Biochemist: How does a small helical binder cover greasy side chains on both helices and strands while satisfying the charges and backbone groups around them? That is the problem posed by this HU family DNA-binding protein from Marinobacter.

The target is: MRKPELAASIAERTGLTREKASEVITTVTDQISAAAARGEDTTLIGFGTFNIRAREARDGRNPQTGAAIRIPASKTVGFKAGKALKDAFR

The starting 66-residue minibinder is: SLKEEAKRAFKEIEKFIKNVNKELKKAEEEGASSKEINKKLAELMKSGLDDLLVLMKLHEEIKKQQ

Backbone model:
């Protein structure tokens, strides 16, 4: 399913125009993206959770030489499907 | 069928997540700052989330059949 098909479904269910429904989808994706950039988890009840693990860049030491090194910032993203969605899979 | 579409959508999510983490890892190895990593993550999420919202639609359809 593509974004236009999703927008049409939302419009049908809500009485919104397809254009307005498309704006809703964009707002949802922008909000999830912004939360991820802030390192915040996002839970969509009945669907699943995007988990963000974040570490700041920092100084450390080379364990072989003891020399100072820069440990870069890192982020890892996961998704955990909710039970209802996982049950549809079975 | 809805079951087959749900399976395909799960594979798309897994592929999307793998790609996001791959691109973040590349940026980290190239020495990107926290700010650059955050911006990259937002861009990657935004570019792929439209496809993932298909699962929201499929979840609603599956609920209606229960």

Structural biologist: Every structure and outcome here is computed, and none is measured. Mutations are always in the binder, and the partners they touch belong to the target.

Biochemist: In the binder's second helix, Lys46 pairs with target Asp30, Leu55 touches Phe47 and Leu85, and His59 hydrogen-bonds to Gly46's backbone. True or false: Lys46→Leu/Leu55→Met/His59→Ser would boost affinity.

Structural biologist: False; predicted affinity goes down. No reliable pose emerges, though leucine cannot keep the salt bridge, which may contribute.

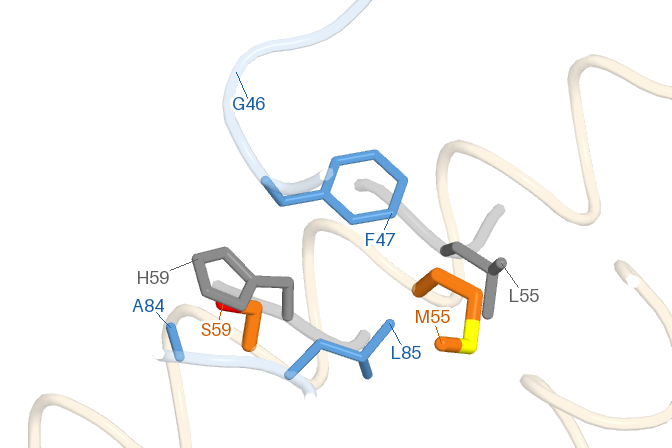
His59→Ser and Leu55→Met near Gly46, Phe47 and Leu85, with old side chains gray, new ones orange and target residues blue. Only one of the repeated predictions is pictured each time, with dashes for its possible hydrogen bonds; the discussion ignores those that don't recur across predictions.

Biochemist: Asn38 hydrogen-bonds to target Lys75, Met45 lies against Ser33 and Phe50, and Lys46 holds Asp30. Is Asn38→Leu/Met45→Val/Lys46→Val likely to make the binder stickier?

Structural biologist: No, it is predicted to be far less sticky, and its placement is uncertain. Two polar partners disappear, and valine may suit the helix poorly.

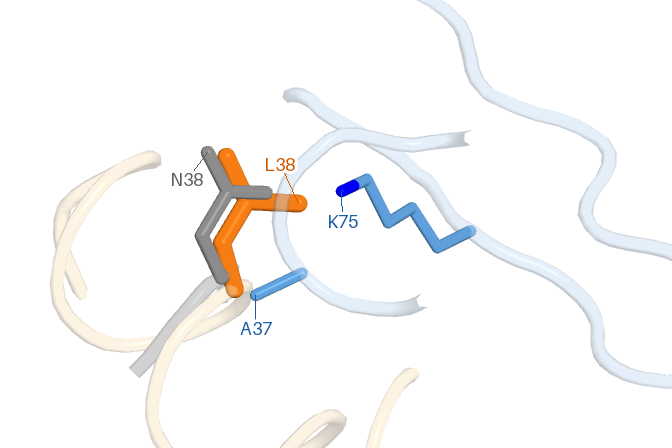
Asn38→Leu, laid onto the earlier pose, beside target Ala37 and Lys75.

Biochemist: Midway along helix two, Leu49 touches target Thr29, Ile32 and Phe50, while Asp50 meets Lys3, Leu52 meets Phe50 and Leu53 meets Leu6. Would Leu49→Ser/Asp50→Trp/Leu52→Tyr/Leu53→Phe tighten or loosen the grip?

Structural biologist: Loosen it, in the prediction. The pose shifts: Ser49 loses steady contact, Trp50 takes over Ile32 and Phe50, and Phe53 meets Phe47, which Tyr52 only grazes. The rings probably cannot fit the original arrangement.

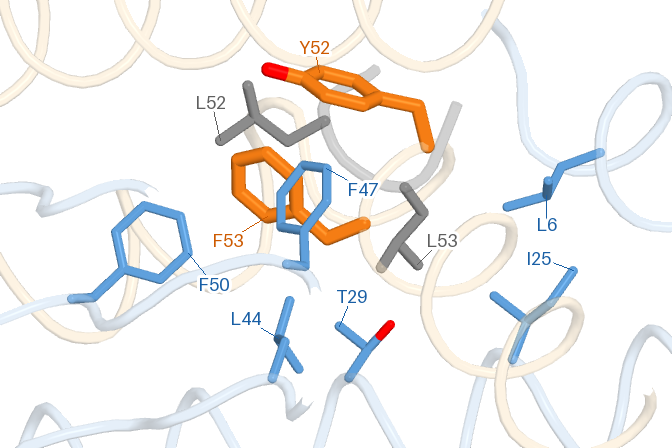
Leu53→Phe and Leu52→Tyr with target Leu6, Phe47 and Phe50.

Biochemist: Glu28 and Asn38 hydrogen-bond to target Lys75, Leu41 rests on Ala36 and Val77, and His59 bonds to Gly46. True or false: Glu28→Asp/Asn38→Ser/Leu41→Ile/His59→Asn would boost affinity.

Structural biologist: False; computed affinity falls sharply. With no dependable pose, I can only suggest that similar chemistry cannot make up for altered reach and shape.

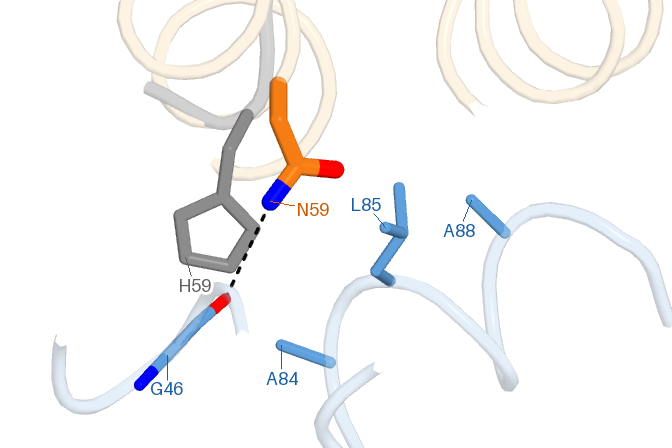
His59→Asn near target Gly46, Ala84 and Leu85.

Biochemist: Ser34 grazes target Ala73, Lys46 pairs with Asp30, Leu49 covers Ile32, and Leu55 covers Phe47. Is Ser34→Phe/Lys46→Asn/Leu49→Ile/Leu55→Gln likely to make the binder stickier?

Structural biologist: No, much less sticky by prediction, with no settled placement. Losing a charge pair and offering glutamine to a greasy patch could both hurt.

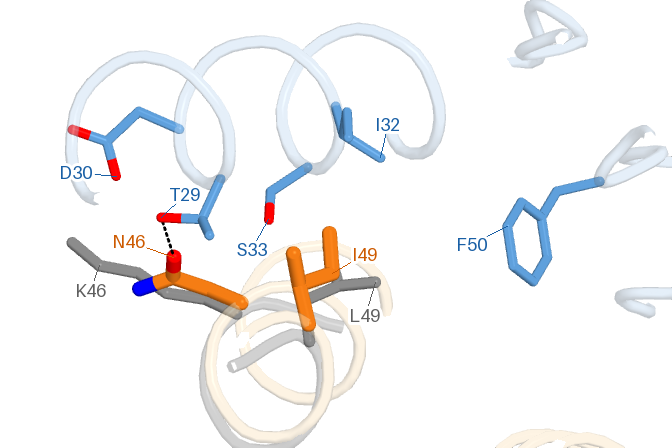
Leu49→Ile and Lys46→Asn beside target Asp30, Ile32 and Phe50.

Biochemist: Phe10, in helix one, touches target Ala81, Leu85 and Phe89. Asn38 bonds to Lys75, Val54 meets Met1, and Met56 meets Phe47. Would Phe10→Trp/Asn38→Ile/Val54→Met/Met56→Lys tighten or loosen the grip?

Structural biologist: The modelled grip loosens greatly. The new contacts are unclear, but a bulkier ring or a charge beside Phe47 might be responsible.

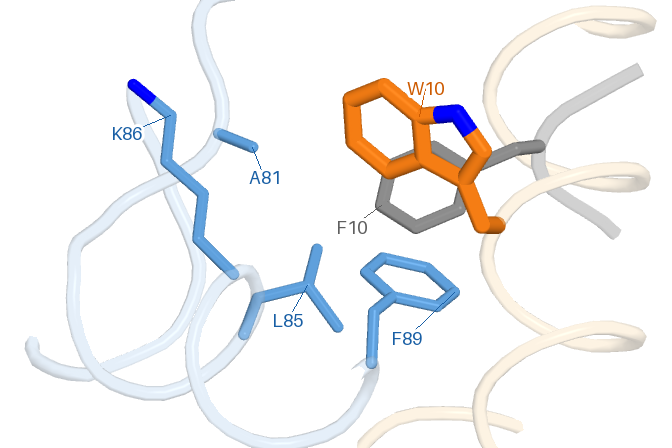
Phe10→Trp among target Ala81, Leu85 and Phe89.

Biochemist: Phe10 and Leu49 sit on those hydrophobic patches, Glu28 bonds to target Lys75's backbone, and Glu60 pairs with Arg13. True or false: Phe10→Ile/Glu28→Arg/Leu49→Met/Glu60→His would boost affinity.

Structural biologist: False; predicted affinity drops. Ile10 loses Ala81, Met49 keeps only Thr29, and Arg28 lies on Pro72 and Ser74 without the backbone bond. His60 hydrogen-bonds to Arg13 in place of the salt bridge. These losses probably add up.

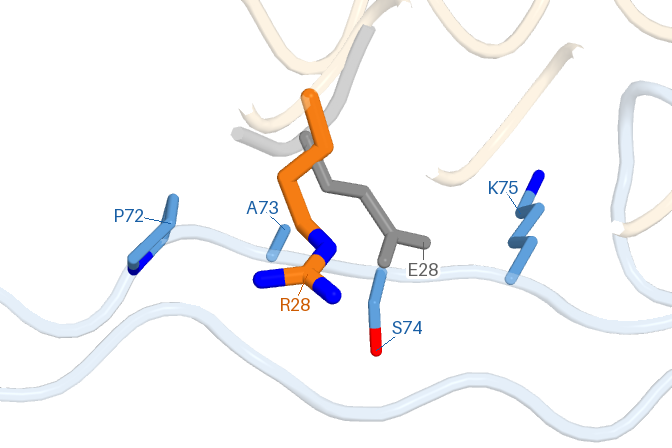
Glu28→Arg beside target Pro72, Ser74 and Lys75.

Biochemist: In helix one, Glu14 and Lys15 have no steady partners, while Ile17 touches target Phe50, Val77 and Phe79. Is Glu14→Met/Lys15→Arg/Ile17→Leu likely to make the binder stickier?

Structural biologist: Yes, it is predicted to be stickier, and this candidate replaces the starting design as the current lead. Met14 reaches Phe79 as the binder's Ile13 leaves it, Leu17 covers Phe50, Gly78 and Phe79, and Arg15 stays unengaged. Better hydrophobic cover of the strands may explain it, though no mutation is isolated.

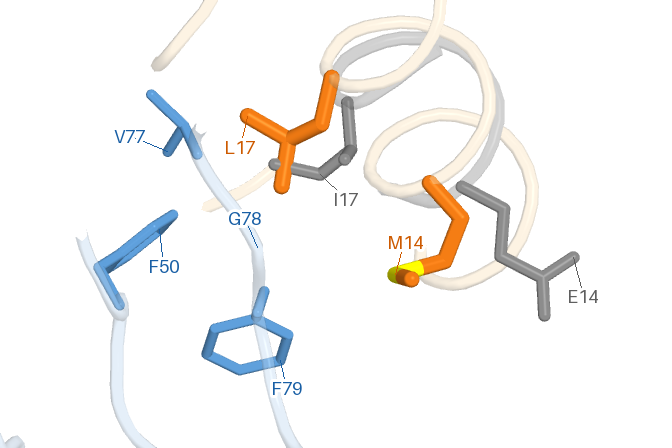
Ile17→Leu and Glu14→Met with target Phe50, Val77, Gly78 and Phe79.

Biochemist: In that lead, Glu28 bonds to target Lys75, Leu41 touches Ala36, Lys75 and Val77, Leu55 covers Phe47, and Lys57 meets Leu6. Would Glu28→Leu/Leu41→Ile/Leu55→Tyr/Lys57→Arg tighten or loosen the grip?

Structural biologist: Loosen it considerably, as computed, leaving no trustworthy pose. Perhaps the two leucine sites resist different branching or extra bulk.

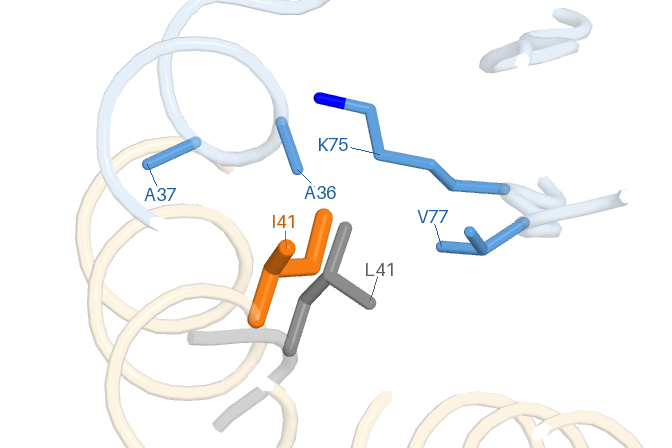
Leu41→Ile near target Ala36, Lys75 and Val77.

Biochemist: Glu28 has its backbone bond, Lys46 holds target Asp30 and Ser33, and Val54 touches Met1. True or false: Glu28→Ser/Lys46→Arg/Val54→Ile would boost affinity.

Structural biologist: False; predicted affinity stays about level, so the current lead stands. Ser28 bonds to Ala73's backbone instead, while Arg46 and Ile54 keep the old partners. It looks like an even exchange, despite added contacts nearby.

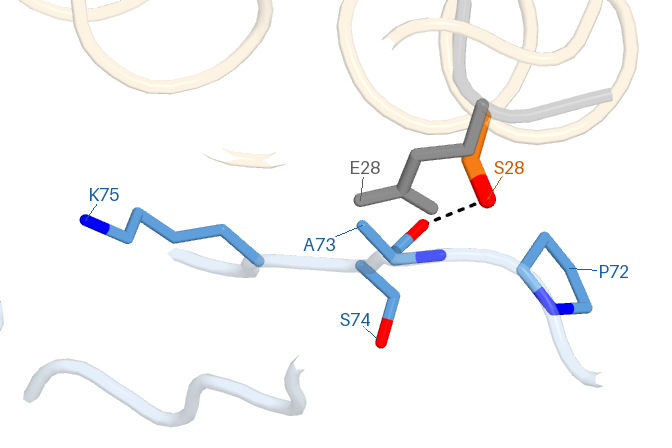
Glu28→Ser beside target Ala73, Ser74 and Lys75.

Biochemist: Asn21 hydrogen-bonds to target Val77's backbone, Met45 touches Ser33, Phe50 and Val77, Lys46 holds Asp30, and Lys57 meets Leu6. Is Asn21→Ala/Met45→Gln/Lys46→Thr/Lys57→Asn likely to make the binder stickier?

Structural biologist: No, it is expected to be far less sticky, and cannot be placed reliably. Removing a hydrogen bond and a salt bridge while making a packing residue polar is a plausible cause.

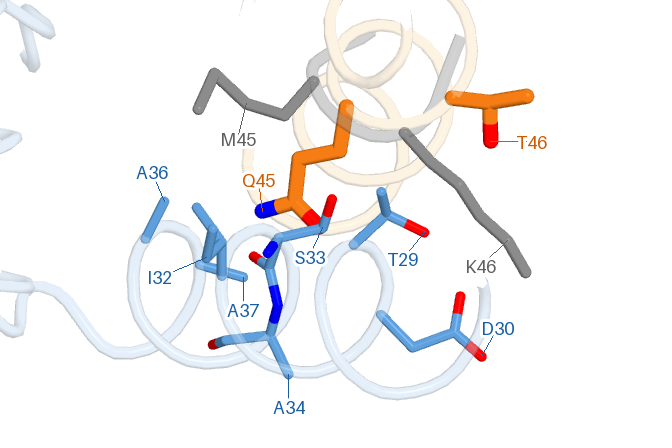
Met45→Gln and Lys46→Thr, laid onto the earlier pose, near target Asp30, Ser33 and Ala36.

Biochemist: Glu12 has no steady partner, Ala42 grazes target Ser33 and Ala37, Leu52 touches Phe47 and Phe50, and Lys57 meets Leu6. Would Glu12→Lys/Ala42→Lys/Leu52→Met/Lys57→Glu tighten or loosen the grip?

Structural biologist: Tighten it, by prediction, and all four enter the current lead. Glu57 pairs with Arg13 and hydrogen-bonds to Ser9, Met52 adds Ile32, Lys42 lies along Ser33 and Ala34, and Lys12 brushes Met1. Complementary charge and flexible packing may both help.

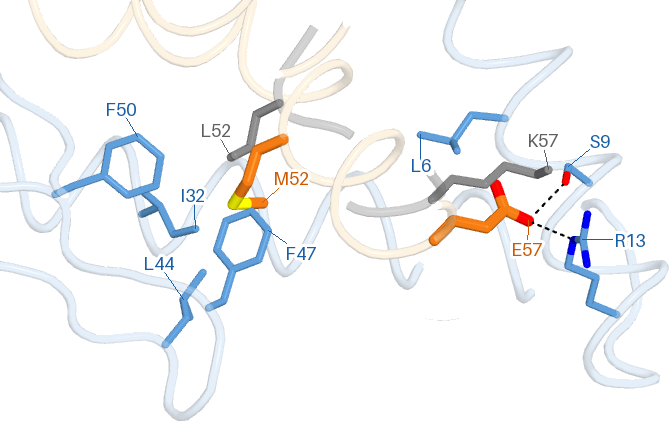
Leu52→Met and Lys57→Glu with target Ser9, Arg13, Ile32 and Phe47.

Biochemist: Now Glu28 bonds to target Lys75, Asp50 bonds to Lys3's backbone, Leu53 touches Leu6 and Ile25, and Glu61 pairs with Arg13. True or false: Glu28→Asn/Asp50→Asn/Leu53→His/Glu61→Gln would boost affinity.

Structural biologist: False; modelled affinity falls steeply. Asn28, Asn50 and His53 only skim the target, and Gln61 has no lasting contact. Polar histidine probably suits the aliphatic patch poorly, compounding the lost bonds.

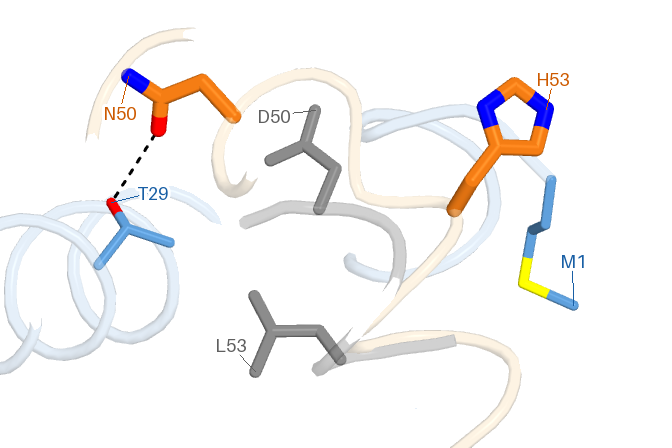
Leu53→His and Asp50→Asn near target Met1 and Thr29, with the old binder laid onto the new pose.

Biochemist: Met14 rests on target Phe79, Leu41 on Ala36, Lys75 and Val77, and Ile62 on Ala88. Is Met14→Phe/Leu41→Lys/Ile62→Leu likely to make the binder stickier?

Structural biologist: No, far less sticky in the prediction, with no convincing pose. I suspect Lys41, which would put positive charge in a greasy site beside the target's Lys75, but the others could contribute.

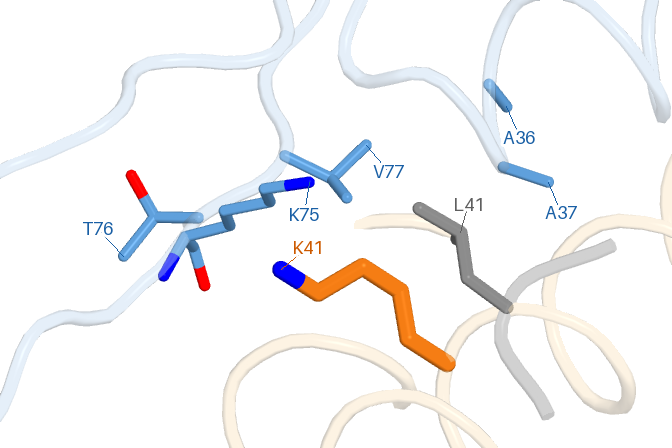
Leu41→Lys among target Ala36, Lys75 and Val77.

Biochemist: Phe10 now touches target Phe79 and Phe89, Glu28 bonds to Lys75, and Glu61 pairs with Arg13. Would Phe10→Tyr/Glu28→Ser/Glu61→Lys tighten or loosen the grip?

Structural biologist: The computed grip tightens, making this the current lead. Tyr10 keeps both rings, Ser28 bonds to Ala73's backbone, and Lys61 trades its salt bridge for a hydrogen bond to Ser9. Ser28 also appears in the level candidate, so the other mutations or the changed background may matter; the contacts don't settle it.

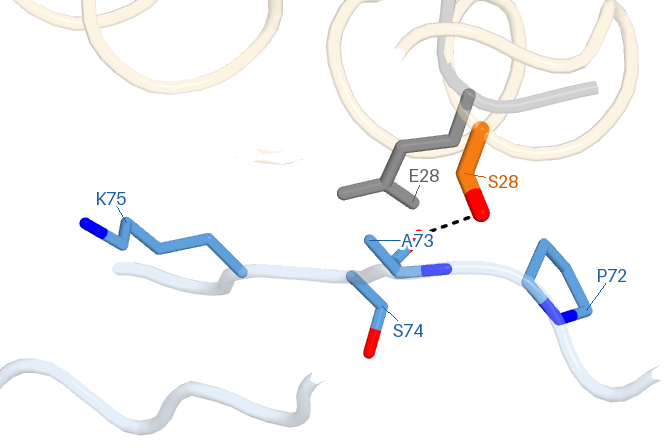
Glu28→Ser with target Pro72, Ala73, Ser74 and Lys75.

Biochemist: Lys7 touches target Phe89, Lys46 contacts Ser33, and His59 rests on Ala84 and Leu85. True or false: Lys7→Met/Lys46→Arg/His59→Val would boost affinity.

Structural biologist: False; predicted affinity declines, although Met7 keeps Phe89 and Arg46 gains a salt bridge to Asp30. Val59 shifts to Leu85 and Ala88, and the binder's Glu57 and Glu60 lose packing. Valine may unsettle that end of the helix.

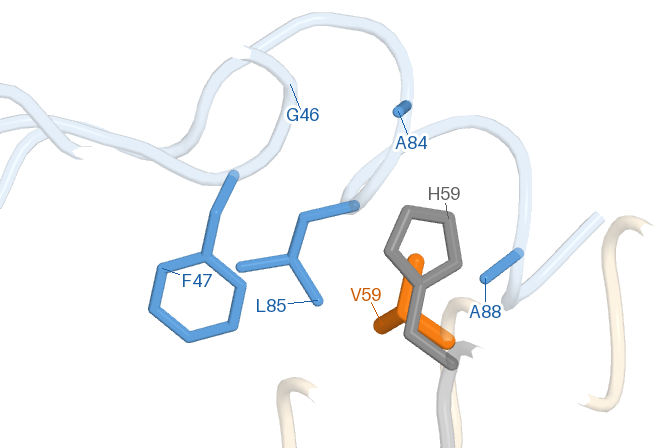
His59→Val near target Ala84, Leu85 and Ala88.

Biochemist: Leu17 covers target Phe50, Val77, Gly78 and Phe79, Asn38 bonds to Lys75, and His59 touches Ala84 and Leu85. Is Leu17→Ile/Asn38→Asp/His59→Val likely to make the binder stickier?

Structural biologist: No, less sticky as modelled. Asp38 forms a salt bridge with Lys75, but Ile17 loses Gly78, and Val59 again swaps Ala84 for Ala88. Poorer fit may outweigh the new charge pair.

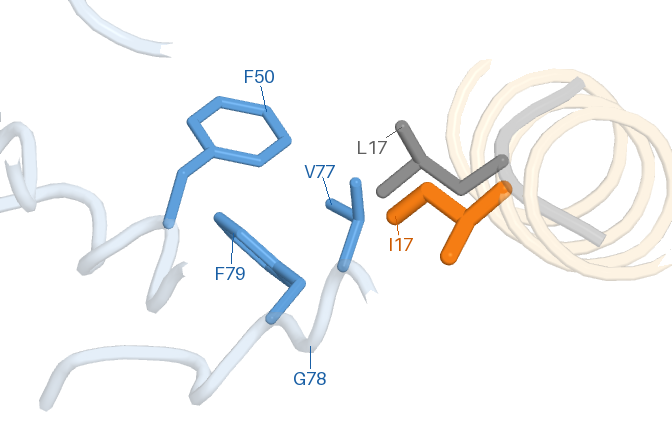
Leu17→Ile against target Phe50, Val77, Gly78 and Phe79.

Biochemist: Which design comes out best overall?

Structural biologist: The current lead, predicted to bind far better than the start. It combines Glu14→Met/Lys15→Arg/Ile17→Leu, Glu12→Lys/Ala42→Lys/Leu52→Met/Lys57→Glu and Phe10→Tyr/Glu28→Ser/Glu61→Lys.

Its sequence is: SLKEEAKRAYKKIMRFLKNVNKELKKASEEGASSKEINKKLKELMKSGLDDMLVLMELHEKIKKQQ

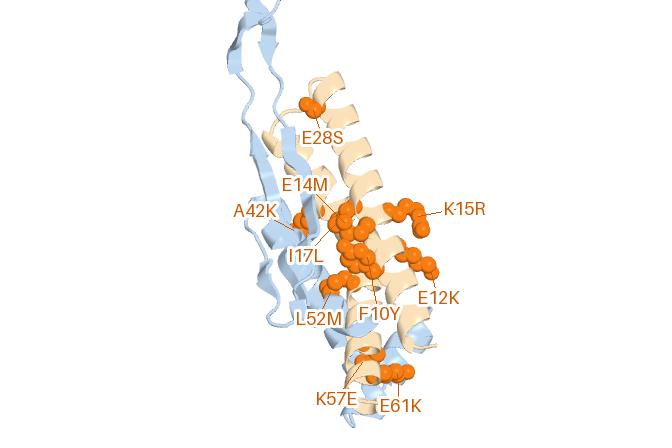
The final complex, with the target pale blue, the binder pale orange and side chains that differ from the start as orange spheres.

Biochemist: So what does this target want from a binder?

Structural biologist: The predictions favor a closely fitted hydrophobic face. On helix one, that means an aromatic residue at 10, methionine at 14 and leucine at 17, together covering target Phe50, Phe79 and Phe89. On helix two, it means leucines at 41, 49, 53 and 55 and methionines at 45, 52 and 56, over a surface including target Ile25, Ile32, Phe47, Val77 and Leu85.

Around that face, they favor polar groups with suitable reach: the binder's Asn21 and Ser28 for the target backbone, Asn38 for Lys75, and Glu57 for Ser9 and Arg13. They disfavor candidates that put polar groups or large rings at those leucine sites, strip the positive charge from 46, or replace His59, and an extra salt bridge is no guarantee of improvement. Because the mutations come in groups, each single-position preference remains an inference.